Designing a minibinder against an archaeal adenylate kinase

The target was adenylate kinase from the DPANN group: MRIIILGPPGSGKGTIAEKLAKELKLFHFSPGELLREEVQKQTTLGKEIKQYLDKGELVPNAFVTQLVKLELKNKKNFILDGFPRSLEQAKDIDDLKITIVFAMDVSETIVLKRLAQRRICATGEHTYHRTILPPKKKGICDYDGTKLIQRKDDKPSTIKERFKVYRKETIPVIQYFKRKKLLDIIDGTQDPETVYTTVKRILHT

The starting design was a 72-residue minibinder: SKKEKFKKLFKKVFDFLENLGNKSPDEDRRILNKLEKELKKLDKGLTKEEKKMKKGAKEMIFMIWDYVDDQE

Computed backbone of the complex, before any changes:
């Protein structure tokens, strides 16, 4: 089973990918997680990234694709989360024989509404949403018992820009996999459990 | 120069990666928002090389955003 999951910011993509990976025993590949781990563990690859960045040089686009292929070299069952991000990257992984691509469909308006419902504990370590991820006790963190607050963020402009980039970069990827008859569009407006049940039904598990 | 501003931004991205996930998800999002805004200001009068630097920084920041979004 070789899965790609695509979704705009705030779509709940990561929650679905994590649940699928655990239940179906899939290798969960995330380029951002890989970059974080390689840098923090000071691996050969992390040191190479540091050298590029210290010199102000780009990490080449082909480098991310090479990382994906290296990490997946001996993996038969995986889910790609956050890759591909461009048509070029999508074409570069044709040899991975992807079996299905899920695209989370959720509007910018709904994601902005979810941002407005976001609540955090006093330390900012625990995040809740009034409707889709509520605390056990209204207004109270489940872990530290502090009062949940709504932070004023300067983030609505940032989320709008990230949606703009997502639509520009990801629509060609979606169209590519649709032409290959690998694409399933998932209604991302529903609660995470309903979305997950829908994805499992499509996978016939 | 704008090239030097890109180099400083890349160093900030690397320093952020070194500490990513070691603090709260909210703090990680706040720092990443600042880096993205800083990148956005580097927009006018770019050479071909500087446009490539901007594209690469943008791709890295968005890969890191996918990681941060997945932690919700």
């Amino acid at each position: 089973m070789r899965i790609i999951i695509l979704g705009p910011p705030g779509s709940g993509k990561g929650t679905i990918a994590e649940k699928l990976a655990k239940e179906l025993k899939l290798f969960h590949f995330s380029p951002g997680e890989l970059l974080r781990e390689e840098v923090q563990k000071q691996t050969t690859l992390g040191k190479e990234i540091k050298q590029y960045l210290d010199k102000g040089e780009l990490v080449p686009n082909a480098f991310v694709t090479q990382l994906v292929k290296l990490e997946l070299k001996n993996k038969k069952n995986f889910i790609l989360d956050g890759f591909p991000r461009s048509l070029e990257q999508a074409k570069d992984i044709d040899d991975l024989k992807i079996t299905i691509v899920f695209a989370m469909d959720v509007s910018e308006t709904i994601v902005l509404k979810r941002l407005a419902q976001r609540r955090i504990c006093a330390t900012g370590e625990h995040t809740y949403h009034r409707t889709i991820l509520p605390p056990k006790k209204k207004g109270i963190c489940d872990y530290d018992g502090t009062k949940l607050i709504q932070r004023k963020d300067d983030k609505p402009s940032t989320i709008k820009e990230r949606f703009k980039v997502y639509r520009k970069e990801t629509i060609p990827v979606i169209q590519y996999f649709k032409r290959k008859k690998l694409l399933d569009i998932i209604d991302g407006t529903q609660d995470p459990e309903t979305v997950y049940t829908t994805v499992k039904r499509i996978l016939h598990t | 120069s704008k090239k030097e501003k890109f180099k400083k931004l890349f160093k900030k991205v690397f320093d952020f990666l070194e500490n990513l996930g070691n603090k709260s998800p909210d703090e990680d999002r706040r720092i990443l928002n600042k880096l993205e805004k800083e990148l956005k200001k580097l927009d006018k009068g770019l050479t071909k090389e500087e446009k490539k630097m901007k594209k690469g920084a943008k791709e890295m920041i968005f890969m890191i955003w996918d990681y941060v979004d997945d932690q919700e």

Nothing described here was measured; all structures and outcomes are computed predictions.

The first candidate changed Glu18Asp, in the binder's first helix, and was expected neither to help nor to hurt. Both residues hydrogen-bonded to target Gln40 through their backbone, a contact that need not depend on side-chain length. The starting sequence remained the working design.

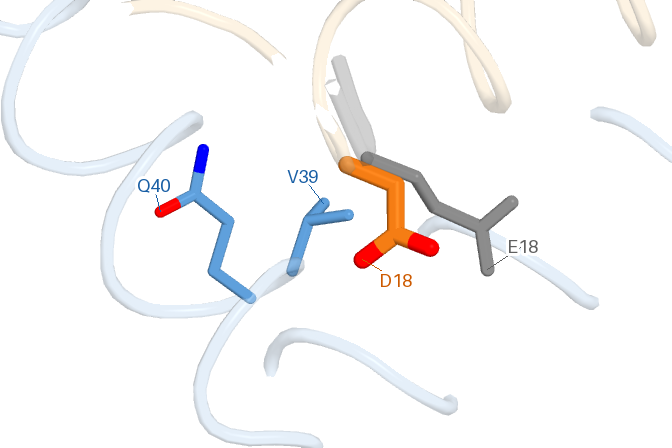
Glu18Asp beside target Val39 and Gln40, with the old side chain gray, the new one orange and the target's residues blue. Throughout, dashed lines are the polar contacts of just the one model drawn; the text follows the consensus of the predictions, so the two can differ.

Tyr67Arg, in the binder's third helix, made binding far less likely, by the model. The tyrosine had packed against target Gly32, Glu33 and Arg36 and hydrogen-bonded to Arg36. With arginine, the complex could not be modelled with confidence. Losing the flat ring and placing a positive charge beside Arg36 may both have contributed, and Tyr67 was kept.

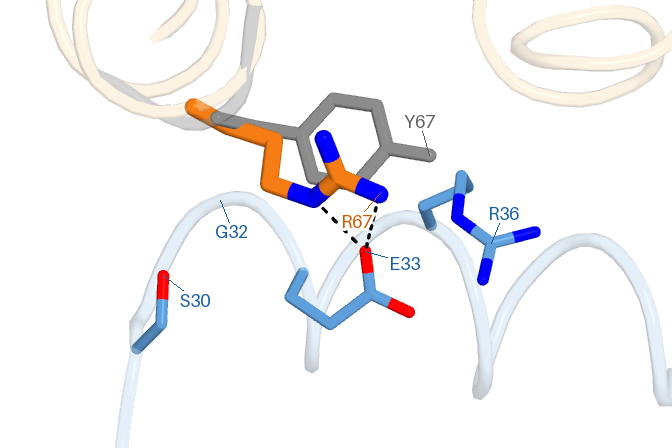
Tyr67Arg with target Ser30, Gly32, Glu33 and Arg36.

Phe62Trp, in the same helix, left the predicted chance of binding about where it was. Phenylalanine had rested against target Arg85 and Val165, whereas tryptophan kept only the Val165 contact. The larger ring apparently found room but offered no advantage, and it was not adopted.

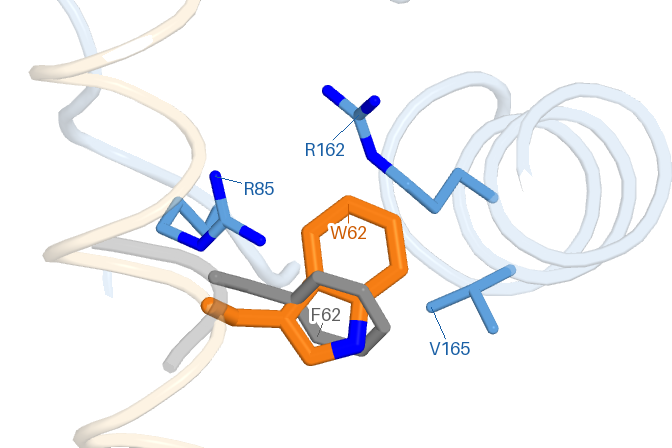
Phe62Trp with target Arg85, Arg162 and Val165.

Leu20Tyr, in the loop after the binder's first helix, was expected to hurt. Like leucine, tyrosine packed on target Arg36 and made a backbone hydrogen bond to Gln40, so the local contacts did not explain the result. Elsewhere, binder Ser24 lost touch with target Gly124 and binder Glu59 lost its salt bridge to target Arg85, perhaps reflecting a shift in how the binder sat. Leucine stayed.

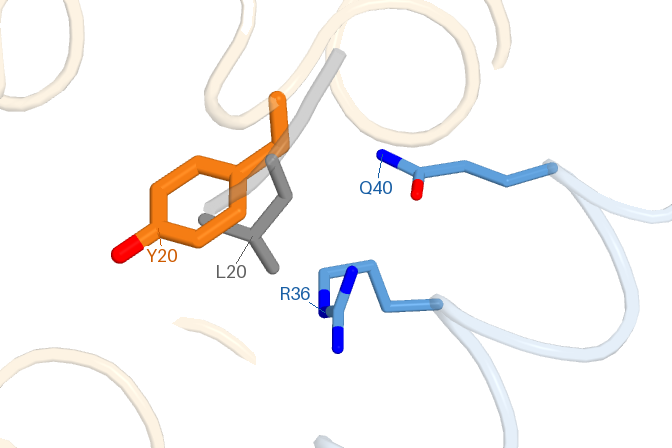
Leu20Tyr with target Arg36 and Gln40.

The next candidate carried Pro25Phe, at the start of the binder's second helix, and was about as likely to bind as the working design, by the model. Proline had packed on target Glu125, while phenylalanine only grazed Arg151. The Glu125 contact therefore seemed dispensable, but nothing was gained and the change was set aside.

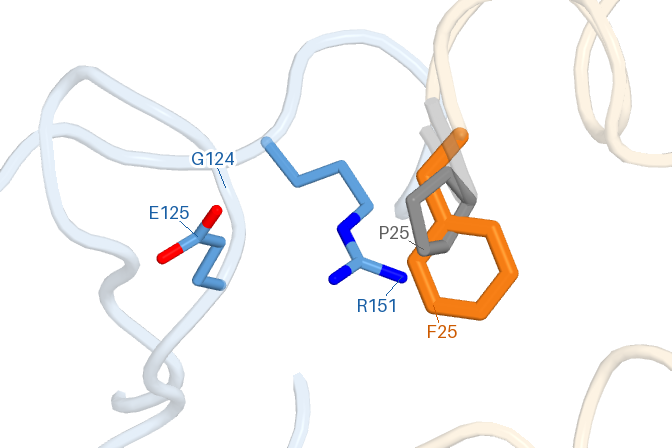
Pro25Phe with target Gly124, Glu125 and Arg151.

Asp66Asn, in the binder's third helix, was expected to make little difference. Aspartate had formed a salt bridge with target Arg85. Asparagine instead hydrogen-bonded to target Lys13 and Asp81 and packed on Gly82. An amide can both donate and accept hydrogen bonds, which may have offset the lost charge pair. The working design kept Asp66.

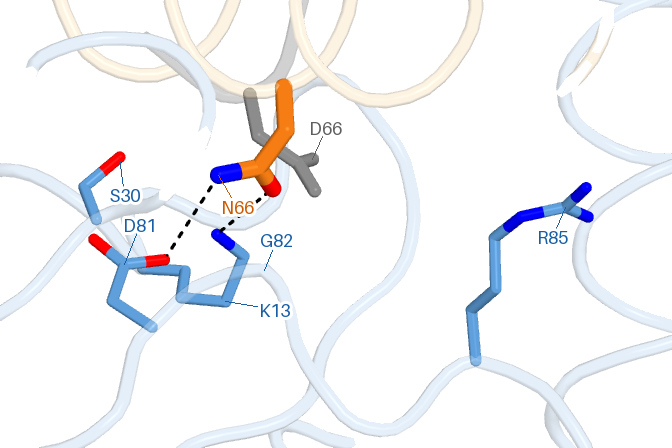
Asp66Asn with target Lys13, Ser30, Asp81, Gly82 and Arg85.

With Glu59Lys, also in the third helix, the binder became less likely to bind, by the model. Glutamate had paired with target Arg85 while lying near the like charge of target Glu169. Lysine gave up the salt bridge and only brushed Glu169, forming no replacement pair. A positive charge near Arg85 may have been unfavorable, and the change was dropped.

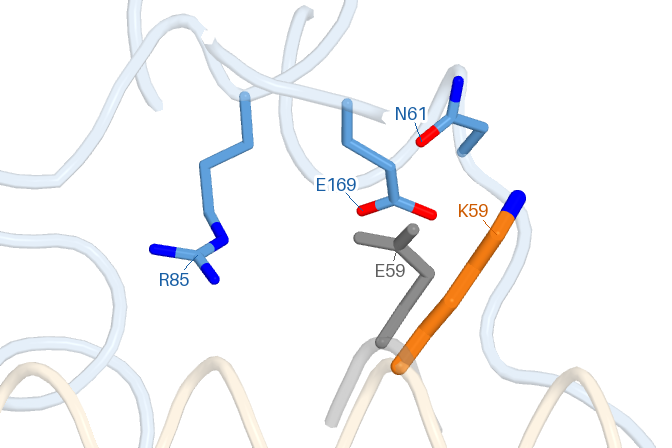
Glu59Lys with target Asn61, Arg85 and Glu169.

Asn33Asp, in the binder's second helix, had a neutral predicted effect and was not retained. Both side chains made only glancing contact with target Thr158, as expected at the edge of an interface. The salt bridge from binder Glu59 to target Arg85 also disappeared without evident cost, so its loss alone was unlikely to explain the results for Leu20Tyr and Glu59Lys.

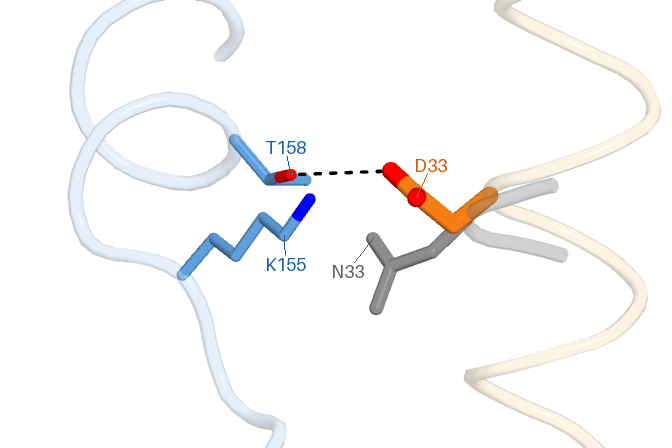
Asn33Asp with target Lys155 and Thr158.

Phe62Leu was expected neither to improve nor to weaken binding. Leucine preserved the packing on target Arg85 and lost that on Val165, the reverse of what tryptophan had done. Neither contact seemed essential by itself, nor did an aromatic ring. The working design was unchanged.

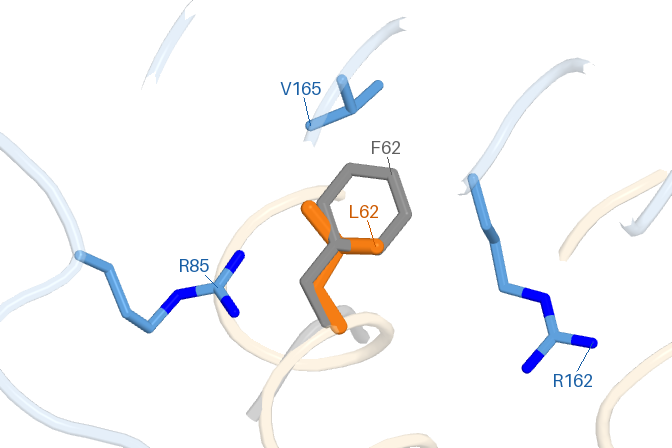
Phe62Leu with target Arg85, Arg162 and Val165.

Asp69Val, near the end of the binder's third helix, lowered the modelled likelihood of binding. Aspartate had made a salt bridge with target Arg162, whereas valine made no lasting contact with the target. Binder Glu36 paired with Arg162 instead, and binder Arg29 with target Asp153, but these new bridges did not make up the difference. The position appeared to need an acidic partner for the arginine, although valine's poor fit to helices may also have mattered. Asp69 was kept.

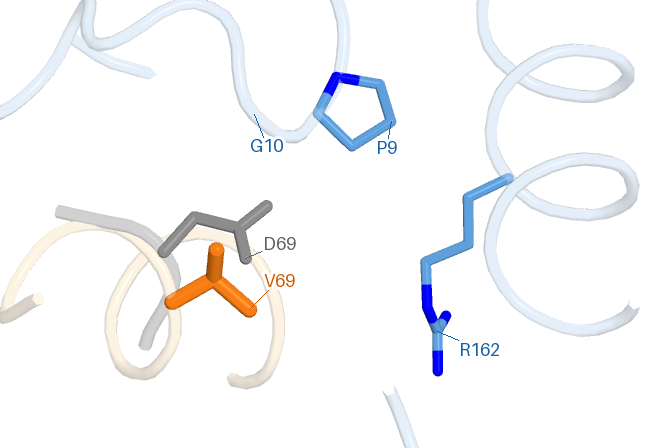
Asp69Val with target Pro9, Gly10 and Arg162.

The candidate with Phe62Gln came out level with the working design in the predictions. Glutamine still packed on target Val165, though not on Arg85. Since aromatic, aliphatic and polar side chains had all been tolerated, binder position 62 seemed to contribute little that was specific. Phenylalanine remained.

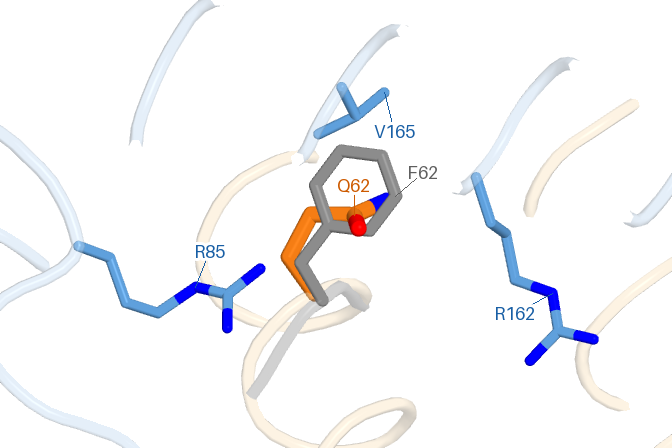
Phe62Gln with target Arg85, Arg162 and Val165.

Asn33Ser was expected to leave binding much the same. The shorter serine gave up even the faint contact with target Thr158, and a salt bridge appeared elsewhere between binder Arg29 and target Asp153. Together with the aspartate result, this suggested that the binder depended little on position 33. The change was not carried forward.

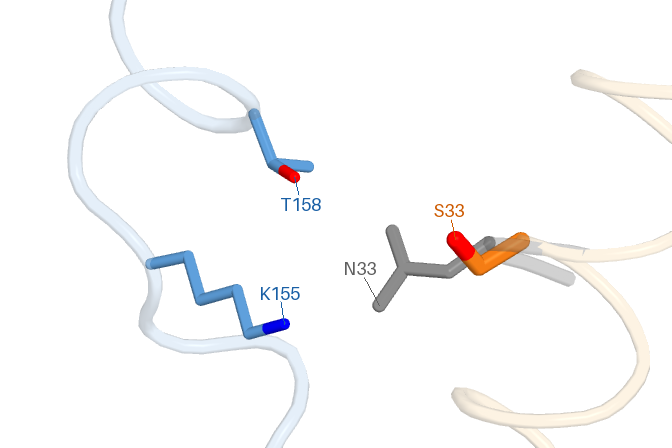
Asn33Ser with target Lys155 and Thr158.

Leu17Phe, in the binder's first helix, was expected to hurt severely. Leucine had packed against target Leu35 and Val39, with its backbone hydrogen-bonded to Gln40. With phenylalanine, the model found no reliable placement for the binder. Both residues are hydrophobic, so the likely problem was shape: a larger, rigid ring may not have fitted where the branched leucine did. Leu17 stayed.

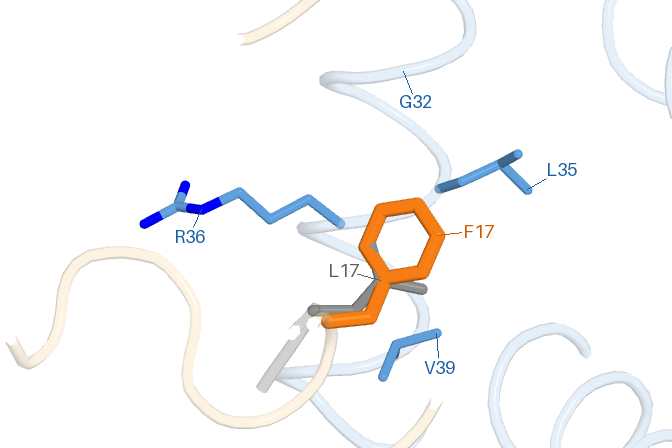
Leu17Phe with target Gly32, Leu35, Arg36 and Val39.

Glu36Phe, in the binder's second helix, made the binder more likely to bind, by the model. Glutamate had only skimmed target Thr158 and Arg162, whereas phenylalanine packed on target Glu161. Binder Trp65 also gained packing on target Thr158 and binder Met60 on target Val59, while binder Glu59 and Phe62 lost their contacts with target Arg85. The ring probably helped by covering the nonpolar stem of Glu161, in place of a like charge that had been doing little. This candidate became the working design.

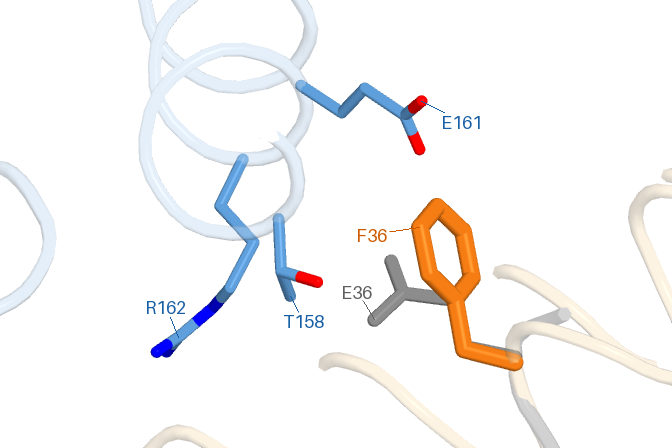
Glu36Phe with target Thr158, Glu161 and Arg162.

Asp69Glu, made on the Phe36 background, brought no clear change in predicted binding. Glutamate preserved the salt bridge to target Arg162 and added a hydrogen bond to the backbone of target Gly10. Set beside the valine result, this suggested that the negative charge mattered more than the length of the side chain. The working design retained aspartate.

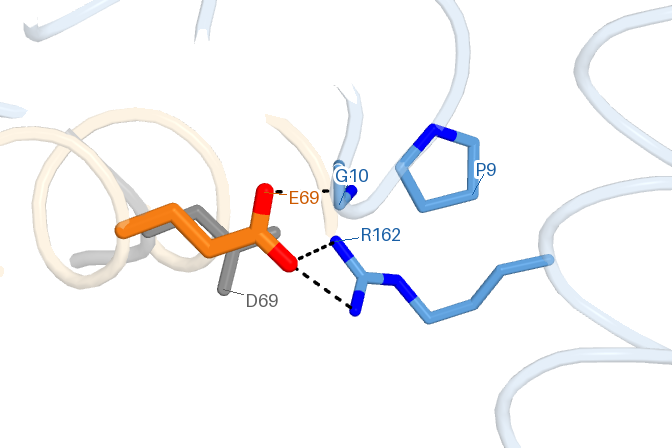
Asp69Glu with target Pro9, Gly10 and Arg162.

Asp70Ser, at the end of the binder's third helix, was expected to help. Aspartate had packed on target Gly14 and formed a salt bridge with Lys13, but it also lay close to the negative charge of target Asp81. Serine kept the Gly14 packing and shed both charge interactions. Relief from repulsion, or from the cost of partly burying a charge, may have outweighed the lost bridge. The change joined Glu36Phe in the working design.

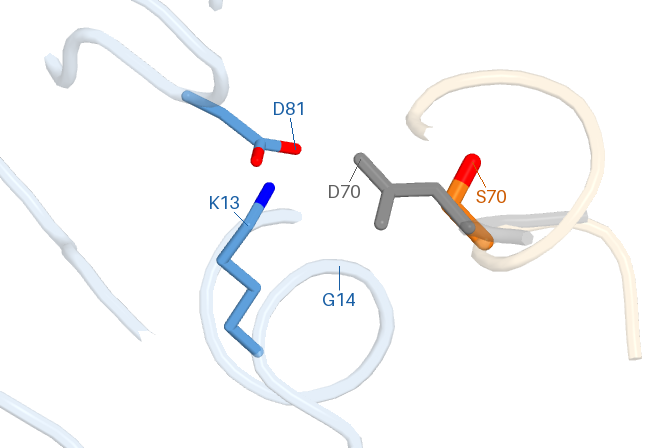
Asp70Ser with target Lys13, Gly14 and Asp81.

The best design overall thus carried Glu36Phe and Asp70Ser. Its interface was modelled with confidence, and it was far more likely to bind than the starting design, by the model.

Its sequence was: SKKEKFKKLFKKVFDFLENLGNKSPDEDRRILNKLFKELKKLDKGLTKEEKKMKKGAKEMIFMIWDYVDSQE

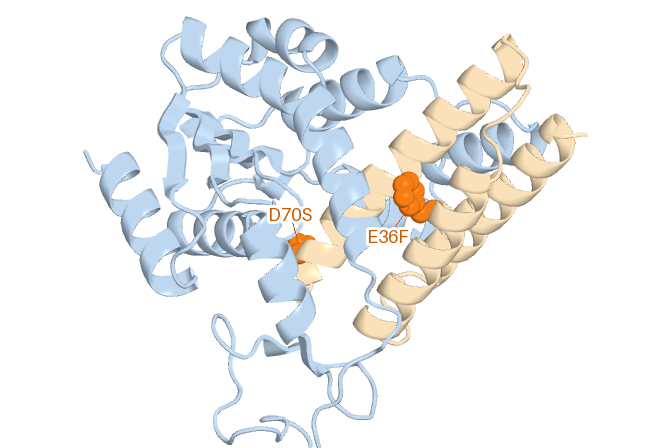
The whole final complex, with the target pale blue, the binder pale orange and the side chains changed from the start, Phe36 and Ser70, as orange spheres.

For this target, the predictions favored close packing against the stretch from Pro31 to Gln40. The binder supplied it with Leu17 on target Leu35 and Val39, Leu20 on target Arg36, and Tyr67 on target Gly32, Glu33 and Arg36. Binder Phe10, Phe14, Met60 and Met63 extended this nonpolar surface toward target Leu53 and Val64, although their importance was not tested. On another part of the site, the predictions favored an aromatic ring at binder position 36, against target Glu161.

Among the polar positions, the model preferred an acid of either length at binder position 69, facing target Arg162, and a small, uncharged serine at position 70, near target Gly14 and Asp81. Position 66 accepted aspartate or asparagine, and positions 18, 25, 33 and 62 tolerated the replacements tried without benefiting from them. The choices to avoid, by the same predictions, were aromatic rings in place of the leucines at binder positions 17 and 20, positive charges at 59 and 67, and valine in place of the acid at 69.